Tuning a minibinder against a hemerythrin-like protein

The surface this binder covers is built from helices, with nonpolar side chains lying among polar and charged ones. It belongs to a hemerythrin-like domain-containing protein from Mycobacteriaceae. The binder has 73 residues and three helices.

Target sequence: MVETFVHSTDDVVEFLRGQHNQIKDMFDDVVHASGSPARERAFVELRQLLAVHETAEEMVVHPRARRDIDGGDIIVDARLLEEHEAKEQLAALEDMDIDSQEFMDALIVFKATVVDHAEREETPRSSTGSSATSPQMS

Starting binder: QSWYSWLFLGKYSPSLIERAERLKEQLEERIERAERRLEEADDDDEREYYRALIEIYEELLRFIREVLEHARR

Modelled complex:
């Protein structure tokens, strides 16, 4: 029995990173859209991509992480709180005028929320001090 | 409101459907690769790793197929 093979895998993290990069690109499309029709199309596509991606995480990835990762419940609970915050921010954005400064300001905050969340999913938890100085293990 | 309930709001654009189709293809390729590595594996640790990976990707694949079915209505 080797428990390390049952934990989250580098293959799954690499897969998620690819999806996260697509989401980051879509945020840039919304920010840099020329005109209201283009911005609205980009924003709808971003919402839809996020819904697919986050649902897949909540239904498939997170349940297996709870089971398979040491401390997985704590990690997943933190990720779900971040996802809940993102849902609230997205709902607020959908009620704003897409041409307003209010929308753009909120979009920048939303992007930061989503990007920070994605980076936590891509980074394994580790003891930072000990890992960085692993004095003699390598 | 859950991220799952967001899936049913509005029609999916052709470009997003194309992204979902590419995601499906990526998952199929990853499953095939993992199946080959499982067959080639020399010890139980490697076999358990690839079995778990295949299970994860198969569940994701079922989900994305459901998304595509909804998107094409």
């Amino acid at each position: 029995m080797v428990e390390t093979f049952v934990h989250s895998t580098d293959d799954v993290v690499e897969f998620l990173r690819g999806q996260h990069n697509q989401i980051k690109d879509m945020f840039d499309d919304v920010v840099h859209a020329s005109g209201s029709p283009a911005r609205e199309r980009a924003f709808v596509e971003l919402r839809q991509l996020l819904a697919v991606h986050e649902t897949a995480e909540e239904m498939v990835v997170h349940p297996r992480a709870r089971r398979d990762i040491d401390g997985g419940d704590i990690i997943v609970d933190a990720r779900l709180l971040e996802e809940h915050e993102a849902k609230e921010q997205l709902a607020a954005l959908e009620d704003m005028d897409i041409d307003s400064q209010e929308f753009m300001d909120a979009l920048i905050v939303f992007k930061a929320t989503v990007v920070d969340h994605a980076e936590r999913e891509e980074t394994p938890r580790s003891s930072t001090g000990s890992s960085a100085t692993s004095p003699q293990m390598s | 409101q859950s991220w799952y309930s967001w899936l049913f709001l509005g029609k999916y654009s052709p470009s997003l459907i194309e992204r979902a189709e590419r995601l499906k293809e990526q998952l199929e390729e990853r499953i095939e690769r993992a199946e080959r590595r499982l067959e080639e594996a020399d010890d139980d640790d490697e076999r358990e790793y690839y079995r778990a990976l295949i299970e994860i990707y198969e569940e994701l694949l079922r989900f994305i197929r459901e998304v595509l079915e909804h998107a094409r209505r």

Every structure and binding outcome here comes from computation, not measurement. Each trial mutates the parent sequence, meaning the best design so far, and is compared with it.

1. Q: Does binding get better or worse with L23M + R30H?

A: Worse, the prediction says. Both positions are on the binder's second helix, against target Phe15. Met23 shifts to target Gln19, while His30 only grazes Phe15 and lacks arginine's salt bridge to target Glu14. Binder Tyr57 also slips off Phe15. Uncovering that ring probably hurts, though the blame cannot be divided between the mutations.

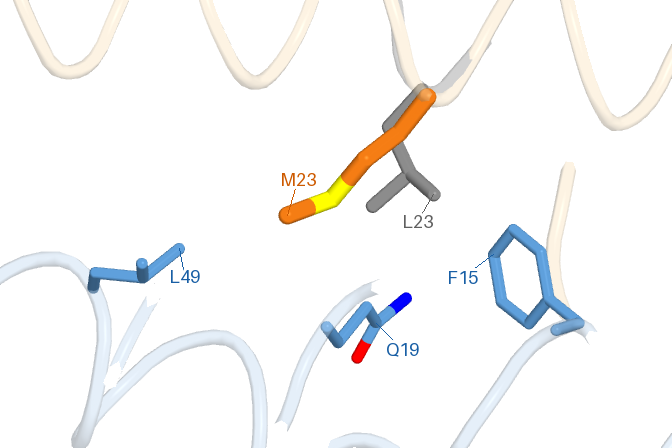
L23M near target Phe15, Gln19 and Leu49, with the old side chain gray, the new one orange and target residues blue. The close-ups each come from a single predicted structure, whose polar contacts are dashed; the description keeps to bonds found in a majority of the models.

2. Q: Is Y57T better, worse or the same as the parent sequence?

A: Worse, as modelled. Binder Tyr57, on the third helix, hydrogen-bonds to the backbone of target Asp11 and rests against target Phe15. Threonine makes no lasting contact, and binder Arg30 loses its salt bridge to target Glu14. Threonine has a hydroxyl too, but apparently lacks the reach.

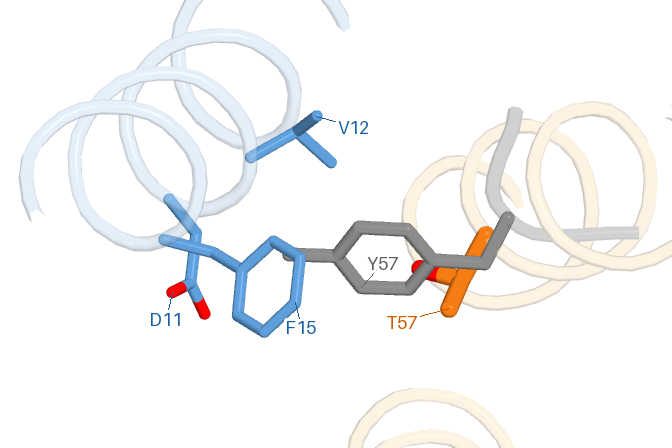
Y57T with target Asp11, Val12 and Phe15.

3. Q: Would dropping Y12W + F63L mean missing a better binder?

A: No, it is predicted to bind about the same, so the parent sequence stays. In the binder's loop, Tyr12 only brushes target Gln48, whereas tryptophan lies against both Gln48 and Val52. On the third helix, Leu63 keeps phenylalanine's contacts with target Thr55 and Ala56 but gives up Val52 and Met59. A gain may be offsetting a loss.

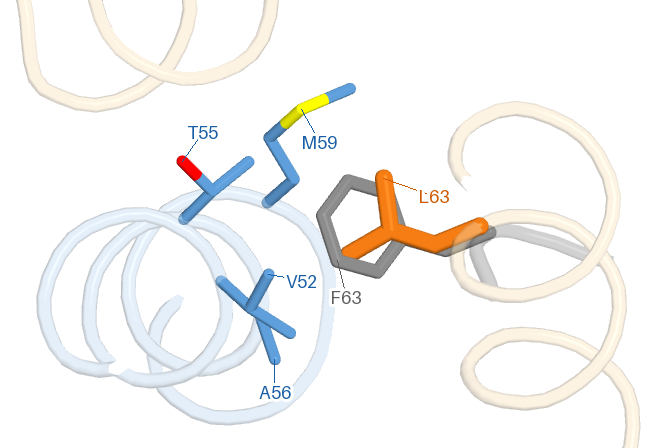
F63L with target Val52, Thr55, Ala56 and Met59.

4. Q: Which label fits W3F + L16Q: beneficial, detrimental or neutral?

A: Strongly detrimental in the prediction, with no reliable placement of the binder. In the parent sequence, Trp3 on the first helix nestles among target Leu50, Ala51, Glu54, Ala86, Lys87 and Leu90, and hydrogen-bonds to the Glu83 backbone. Binder Leu16, on the second helix, covers target Gln48 and Leu49. Phenylalanine is smaller than tryptophan and cannot donate that bond, while glutamine puts a polar group on a greasy spot. Either could be responsible.

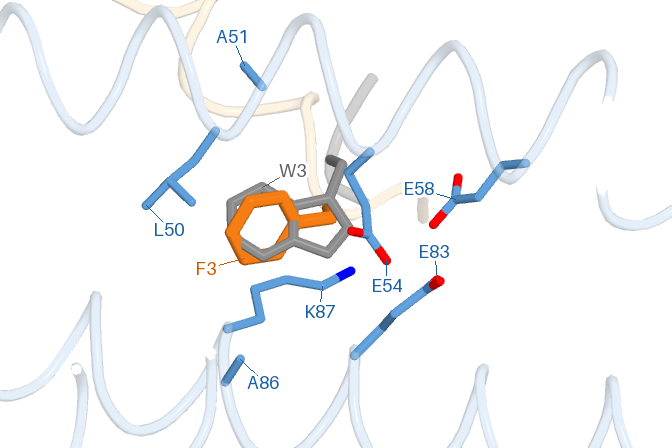
W3F with target Leu50, Ala51, Glu54, Glu58, Glu83, Ala86 and Lys87.

5. Q: With E59Q, is the binder's hold on the target stronger or weaker?

A: Much weaker, by the calculation. Binder Glu59, on the third helix, touches target Val60 and forms a salt bridge with target Arg64. Glutamine keeps Val60 but exchanges the bridge for packing and a hydrogen bond to the backbone of target Met59. Farther away, binder Trp3, Leu7 and Leu9 each lose a contact, so the new arrangement may pull the binder out of position.

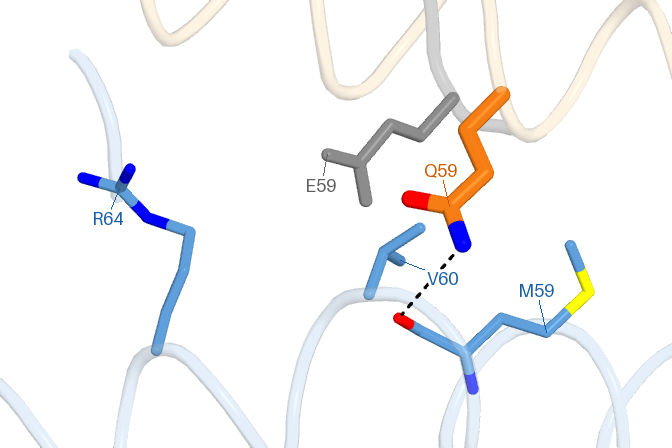
E59Q with target Met59, Val60 and Arg64.

6. Q: How does Q26M compare with the parent sequence: better, worse or the same?

A: Far worse in predicted binding. Binder Gln26, on the second helix, sits at the fringe of target Phe15 and Gln19. Methionine settles against Phe15, which looks like a gain, while binder Trp3 loses its hydrogen bond to target Glu83. These contacts do not explain so large a drop.

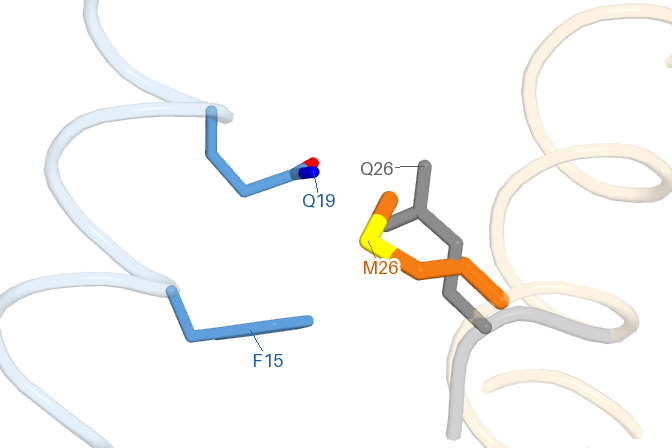
Q26M with target Phe15 and Gln19.

7. Q: If we drop L9Q, do we miss a better binder?

A: Yes, it is predicted to bind better, and it enters the parent sequence. Binder Leu9, in the loop after the first helix, uses its backbone to hydrogen-bond with target Arg47. Gln9 has no persistent target contact, so the interface offers no explanation. A polar side chain may simply suit an exposed loop position.

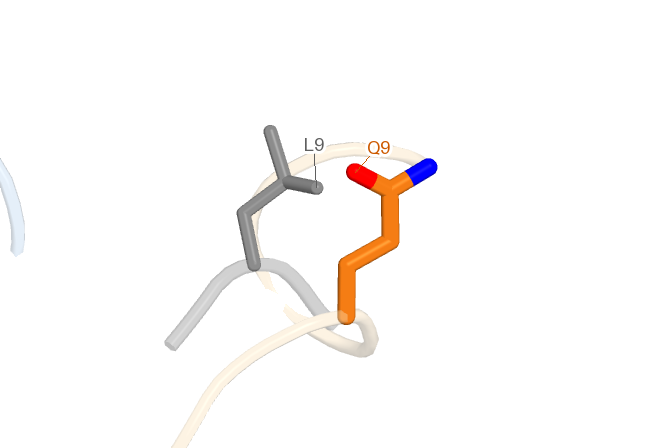
L9Q, with the old binder laid onto the new pose and no target residue near enough to draw.

8. Q: Is Y49F beneficial, detrimental or neutral?

A: Detrimental, as computed. Binder Tyr49, on the third helix, lies against target His7 and Ser8 and hydrogen-bonds to the His7 backbone. Phenylalanine retains only the Ser8 contact. The likely inference is that a ring here sits less well without its hydroxyl.

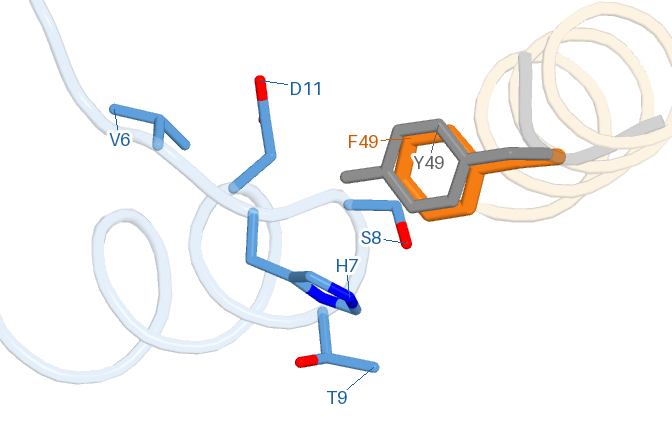
Y49F with target Val6, His7, Ser8, Thr9 and Asp11.

9. Q: Does binding improve or decline with Y57R?

A: It is predicted to decline sharply, and no trustworthy complex emerges. In the current parent sequence, binder Tyr57 hydrogen-bonds to both the backbone and side chain of target Asp11 while packing against Asp11, Val12 and Phe15. Arginine could in principle pair with the aspartate, but a flexible, charged chain seems a poor substitute for a flat ring on this partly nonpolar patch.

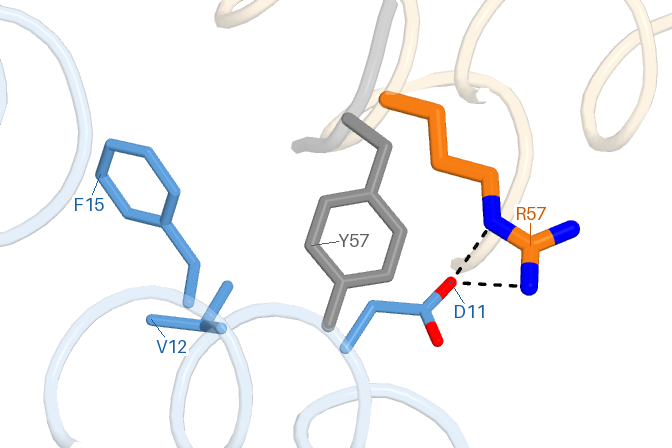
Y57R with target Asp11, Val12 and Phe15.

10. Q: Is F63V better than the parent sequence, worse or the same?

A: Much worse, according to the model. Binder Phe63 spans target Val52, Thr55, Ala56 and Met59, and valine holds on to none of them. Binder Tyr4 also leaves target Met59, while the loop both gains and loses contacts. Leucine still reached part of this patch in trial 3, so valine is probably just too short.

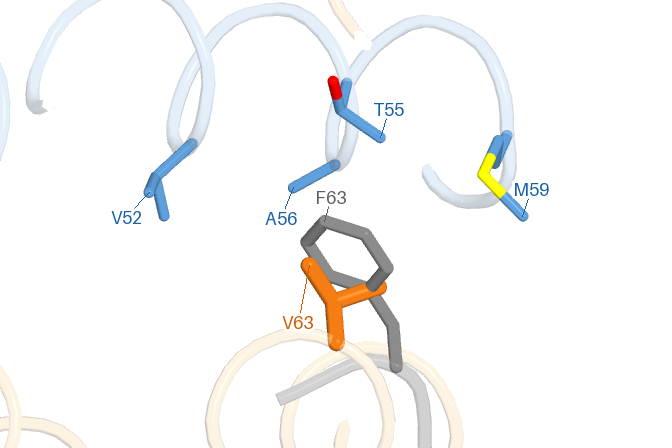
F63V with target Val52, Thr55, Ala56 and Met59.

11. Q: Would leaving out R19L cost us a better binder?

A: No, predicted binding falls steeply. Binder Arg19, on the second helix, hydrogen-bonds to target Gln22 and lies along target Met26 and Leu49. Leucine keeps only Leu49. Arginine appears to do double duty here, packing with its long stem and bonding with its polar tip.

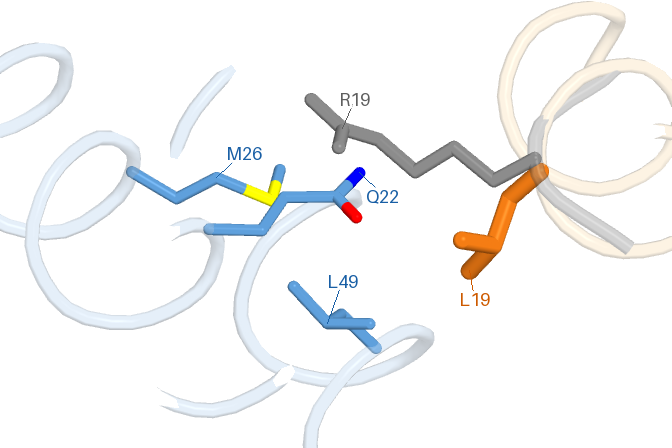
R19L with target Gln22, Met26 and Leu49.

12. Q: Would you label E59N beneficial, detrimental or neutral?

A: Beneficial in the prediction, so it joins L9Q in the parent sequence. Binder Asn59 keeps the contact with target Val60 and gives up the salt bridge to target Arg64. Glutamine lost that bridge too and fared far worse, so charge alone cannot explain both results. The shorter asparagine does not engage target Met59 and may leave the pose undisturbed, but why it beats glutamate is unclear.

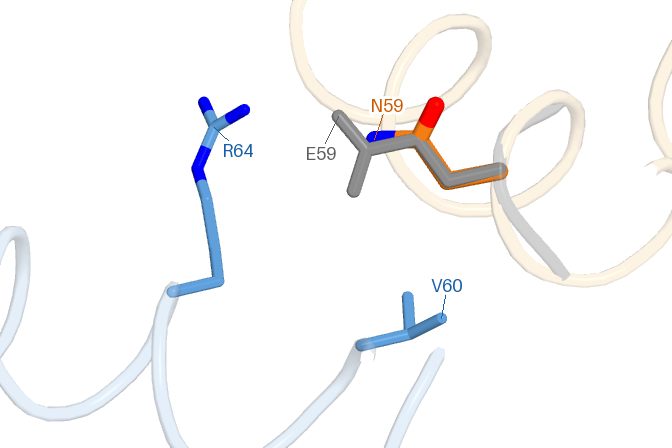
E59N with target Val60 and Arg64.

13. Q: Does W6Q strengthen or weaken binding?

A: It weakens it, the model suggests. Binder Trp6, on the first helix, lies across target Arg47, Lys87, Leu90 and Ala91. Glutamine only skims that area. A broad ring probably suits a surface made of nonpolar side chains and the long stems of charged ones.

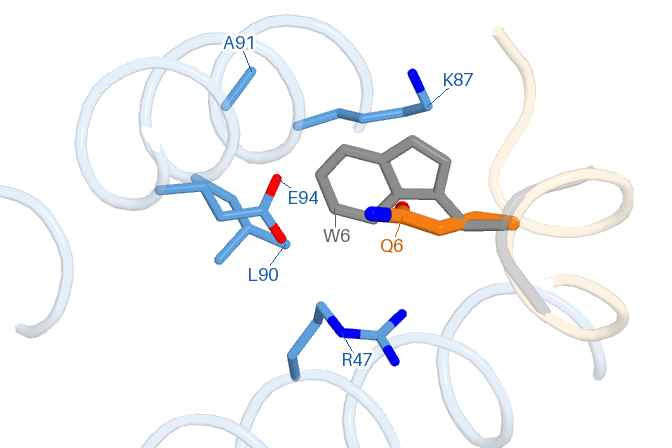
W6Q with target Arg47, Lys87, Leu90, Ala91 and Glu94.

14. Q: Is Y57W + F63L better, worse or level with the parent sequence?

A: Worse, in the prediction. Binder Trp57 still covers target Asp11, Val12 and Phe15 but makes neither of tyrosine's hydrogen bonds to Asp11. Binder Leu63 again misses target Val52 and Met59, and Ser13 in the binder's loop lets go of target Gln48. The missing hydroxyl is a plausible cause, but F63L has not been tried alone and may share the blame.

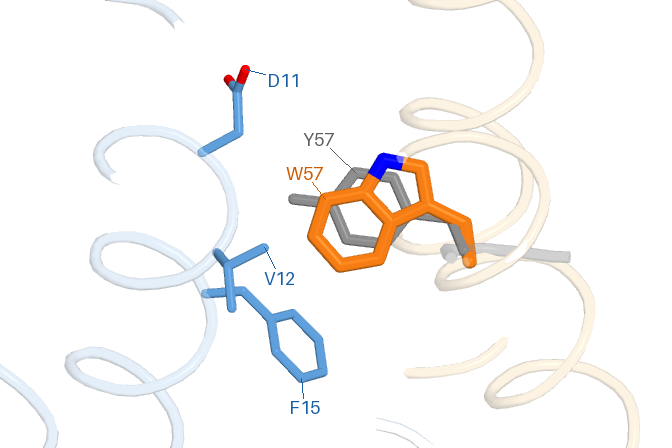
Y57W with target Asp11, Val12 and Phe15.

15. Q: Would we overlook a better binder by dropping I56Y?

A: No, computed binding declines. Binder Ile56, on the third helix, fits against target Val12 and Arg64. Tyrosine keeps both and adds target Val60 and Val61, but binder Arg30 and Arg33 lose their salt bridges to target Asp11, and binder Arg19 leaves target Leu49. The bulky ring may be nudging the second helix aside.

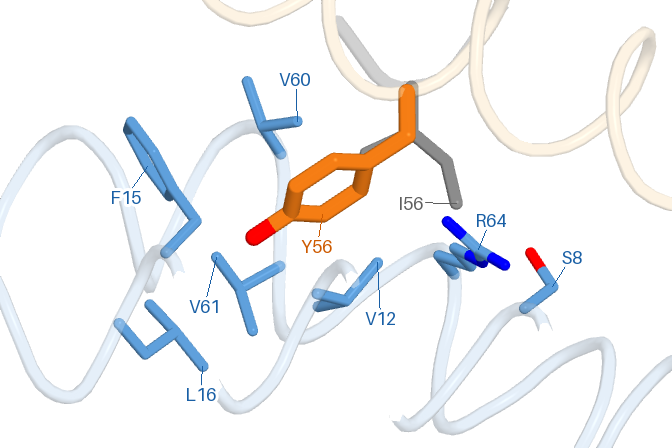
I56Y with target Ser8, Val12, Phe15, Leu16, Val60, Val61 and Arg64.

16. Q: Which describes I56V: beneficial, detrimental or neutral?

A: Neutral in the prediction, so isoleucine stays. Binder Val56 keeps target Arg64 and loses target Val12. The same salt bridges to target Asp11 disappear as with tyrosine, this time at no clear cost, so their loss alone does not explain the previous result. This position seems to tolerate shrinking better than added bulk.

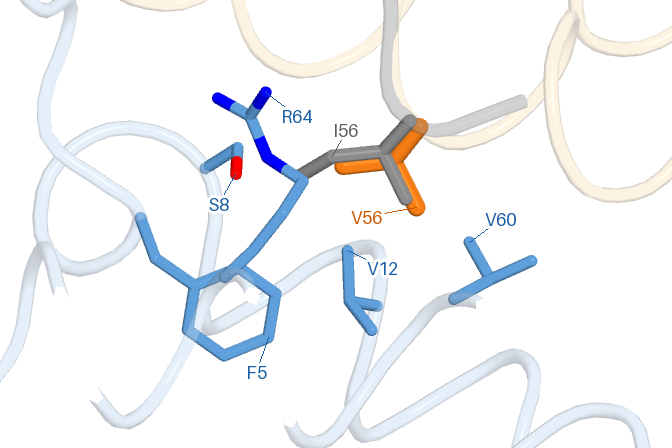
I56V with target Phe5, Ser8, Val12, Val60 and Arg64.

17. Q: Does binding get better or worse with L7I + Y49I?

A: Better, by the prediction, and both mutations are kept. On the binder's first helix, Ile7 touches target Ala51, Val52 and Thr55, just as leucine did. Binder Ile49 gives up tyrosine's hydrogen bonds to the target His7 and Ser8 backbone and packs against Thr4 and Ser8, suggesting that the hydroxyl is not essential. Binder Gln9 and Gly10 gain backbone hydrogen bonds to the target's Arg47 and Gln48 region, while binder Gln1, Trp3 and Tyr4 each lose a contact. Neither mutation can be credited alone.

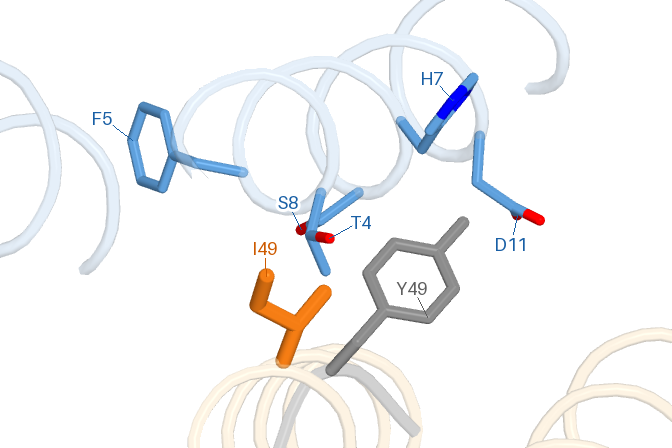
Y49I with target Thr4, Phe5, His7, Ser8 and Asp11.

The best design overall carries L7I + L9Q + Y49I + E59N. It is predicted to bind far better than the starting design, with a confidently modelled interface.

Final binder: QSWYSWIFQGKYSPSLIERAERLKEQLEERIERAERRLEEADDDDEREIYRALIEIYENLLRFIREVLEHARR

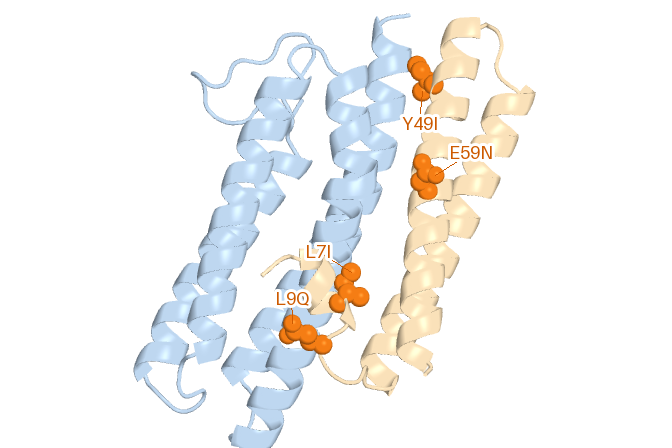
The whole final complex, with the target pale blue, the binder pale orange and the side chains that differ from the start as orange spheres.

So what does this target want? The predictions favor large aromatic side chains at several binder positions. Trp6 lies over target Leu90 and Ala91, Phe63 spans the patch from target Val52 to Met59, and Tyr57 covers target Val12 and Phe15 while hydrogen-bonding to Asp11. Binder Trp3 and Leu16 also look worth keeping, as do Leu23 and Arg30 beside target Phe15, though each pair was only changed together.

Elsewhere on the binder, the predictions favor a long arginine at 19 to reach target Gln22, and glutamine at 26, which hydrogen-bonds to target Gln19 in the final model. They also favor glutamine at loop position 9, a short asparagine at 59, isoleucine or valine at 56, and isoleucines at 7 and 49 as a pair.

The changes to avoid are shrinking the aromatics at binder positions 6, 57 and 63, arginine at 57, a bulky ring at 56, phenylalanine at 49, glutamine at 59, and nonpolar replacements at 19 or 26. Extra contact is no guarantee either: Q26M, E59Q and I56Y all touch new parts of the target or press closer to it, and all are predicted to bind worse.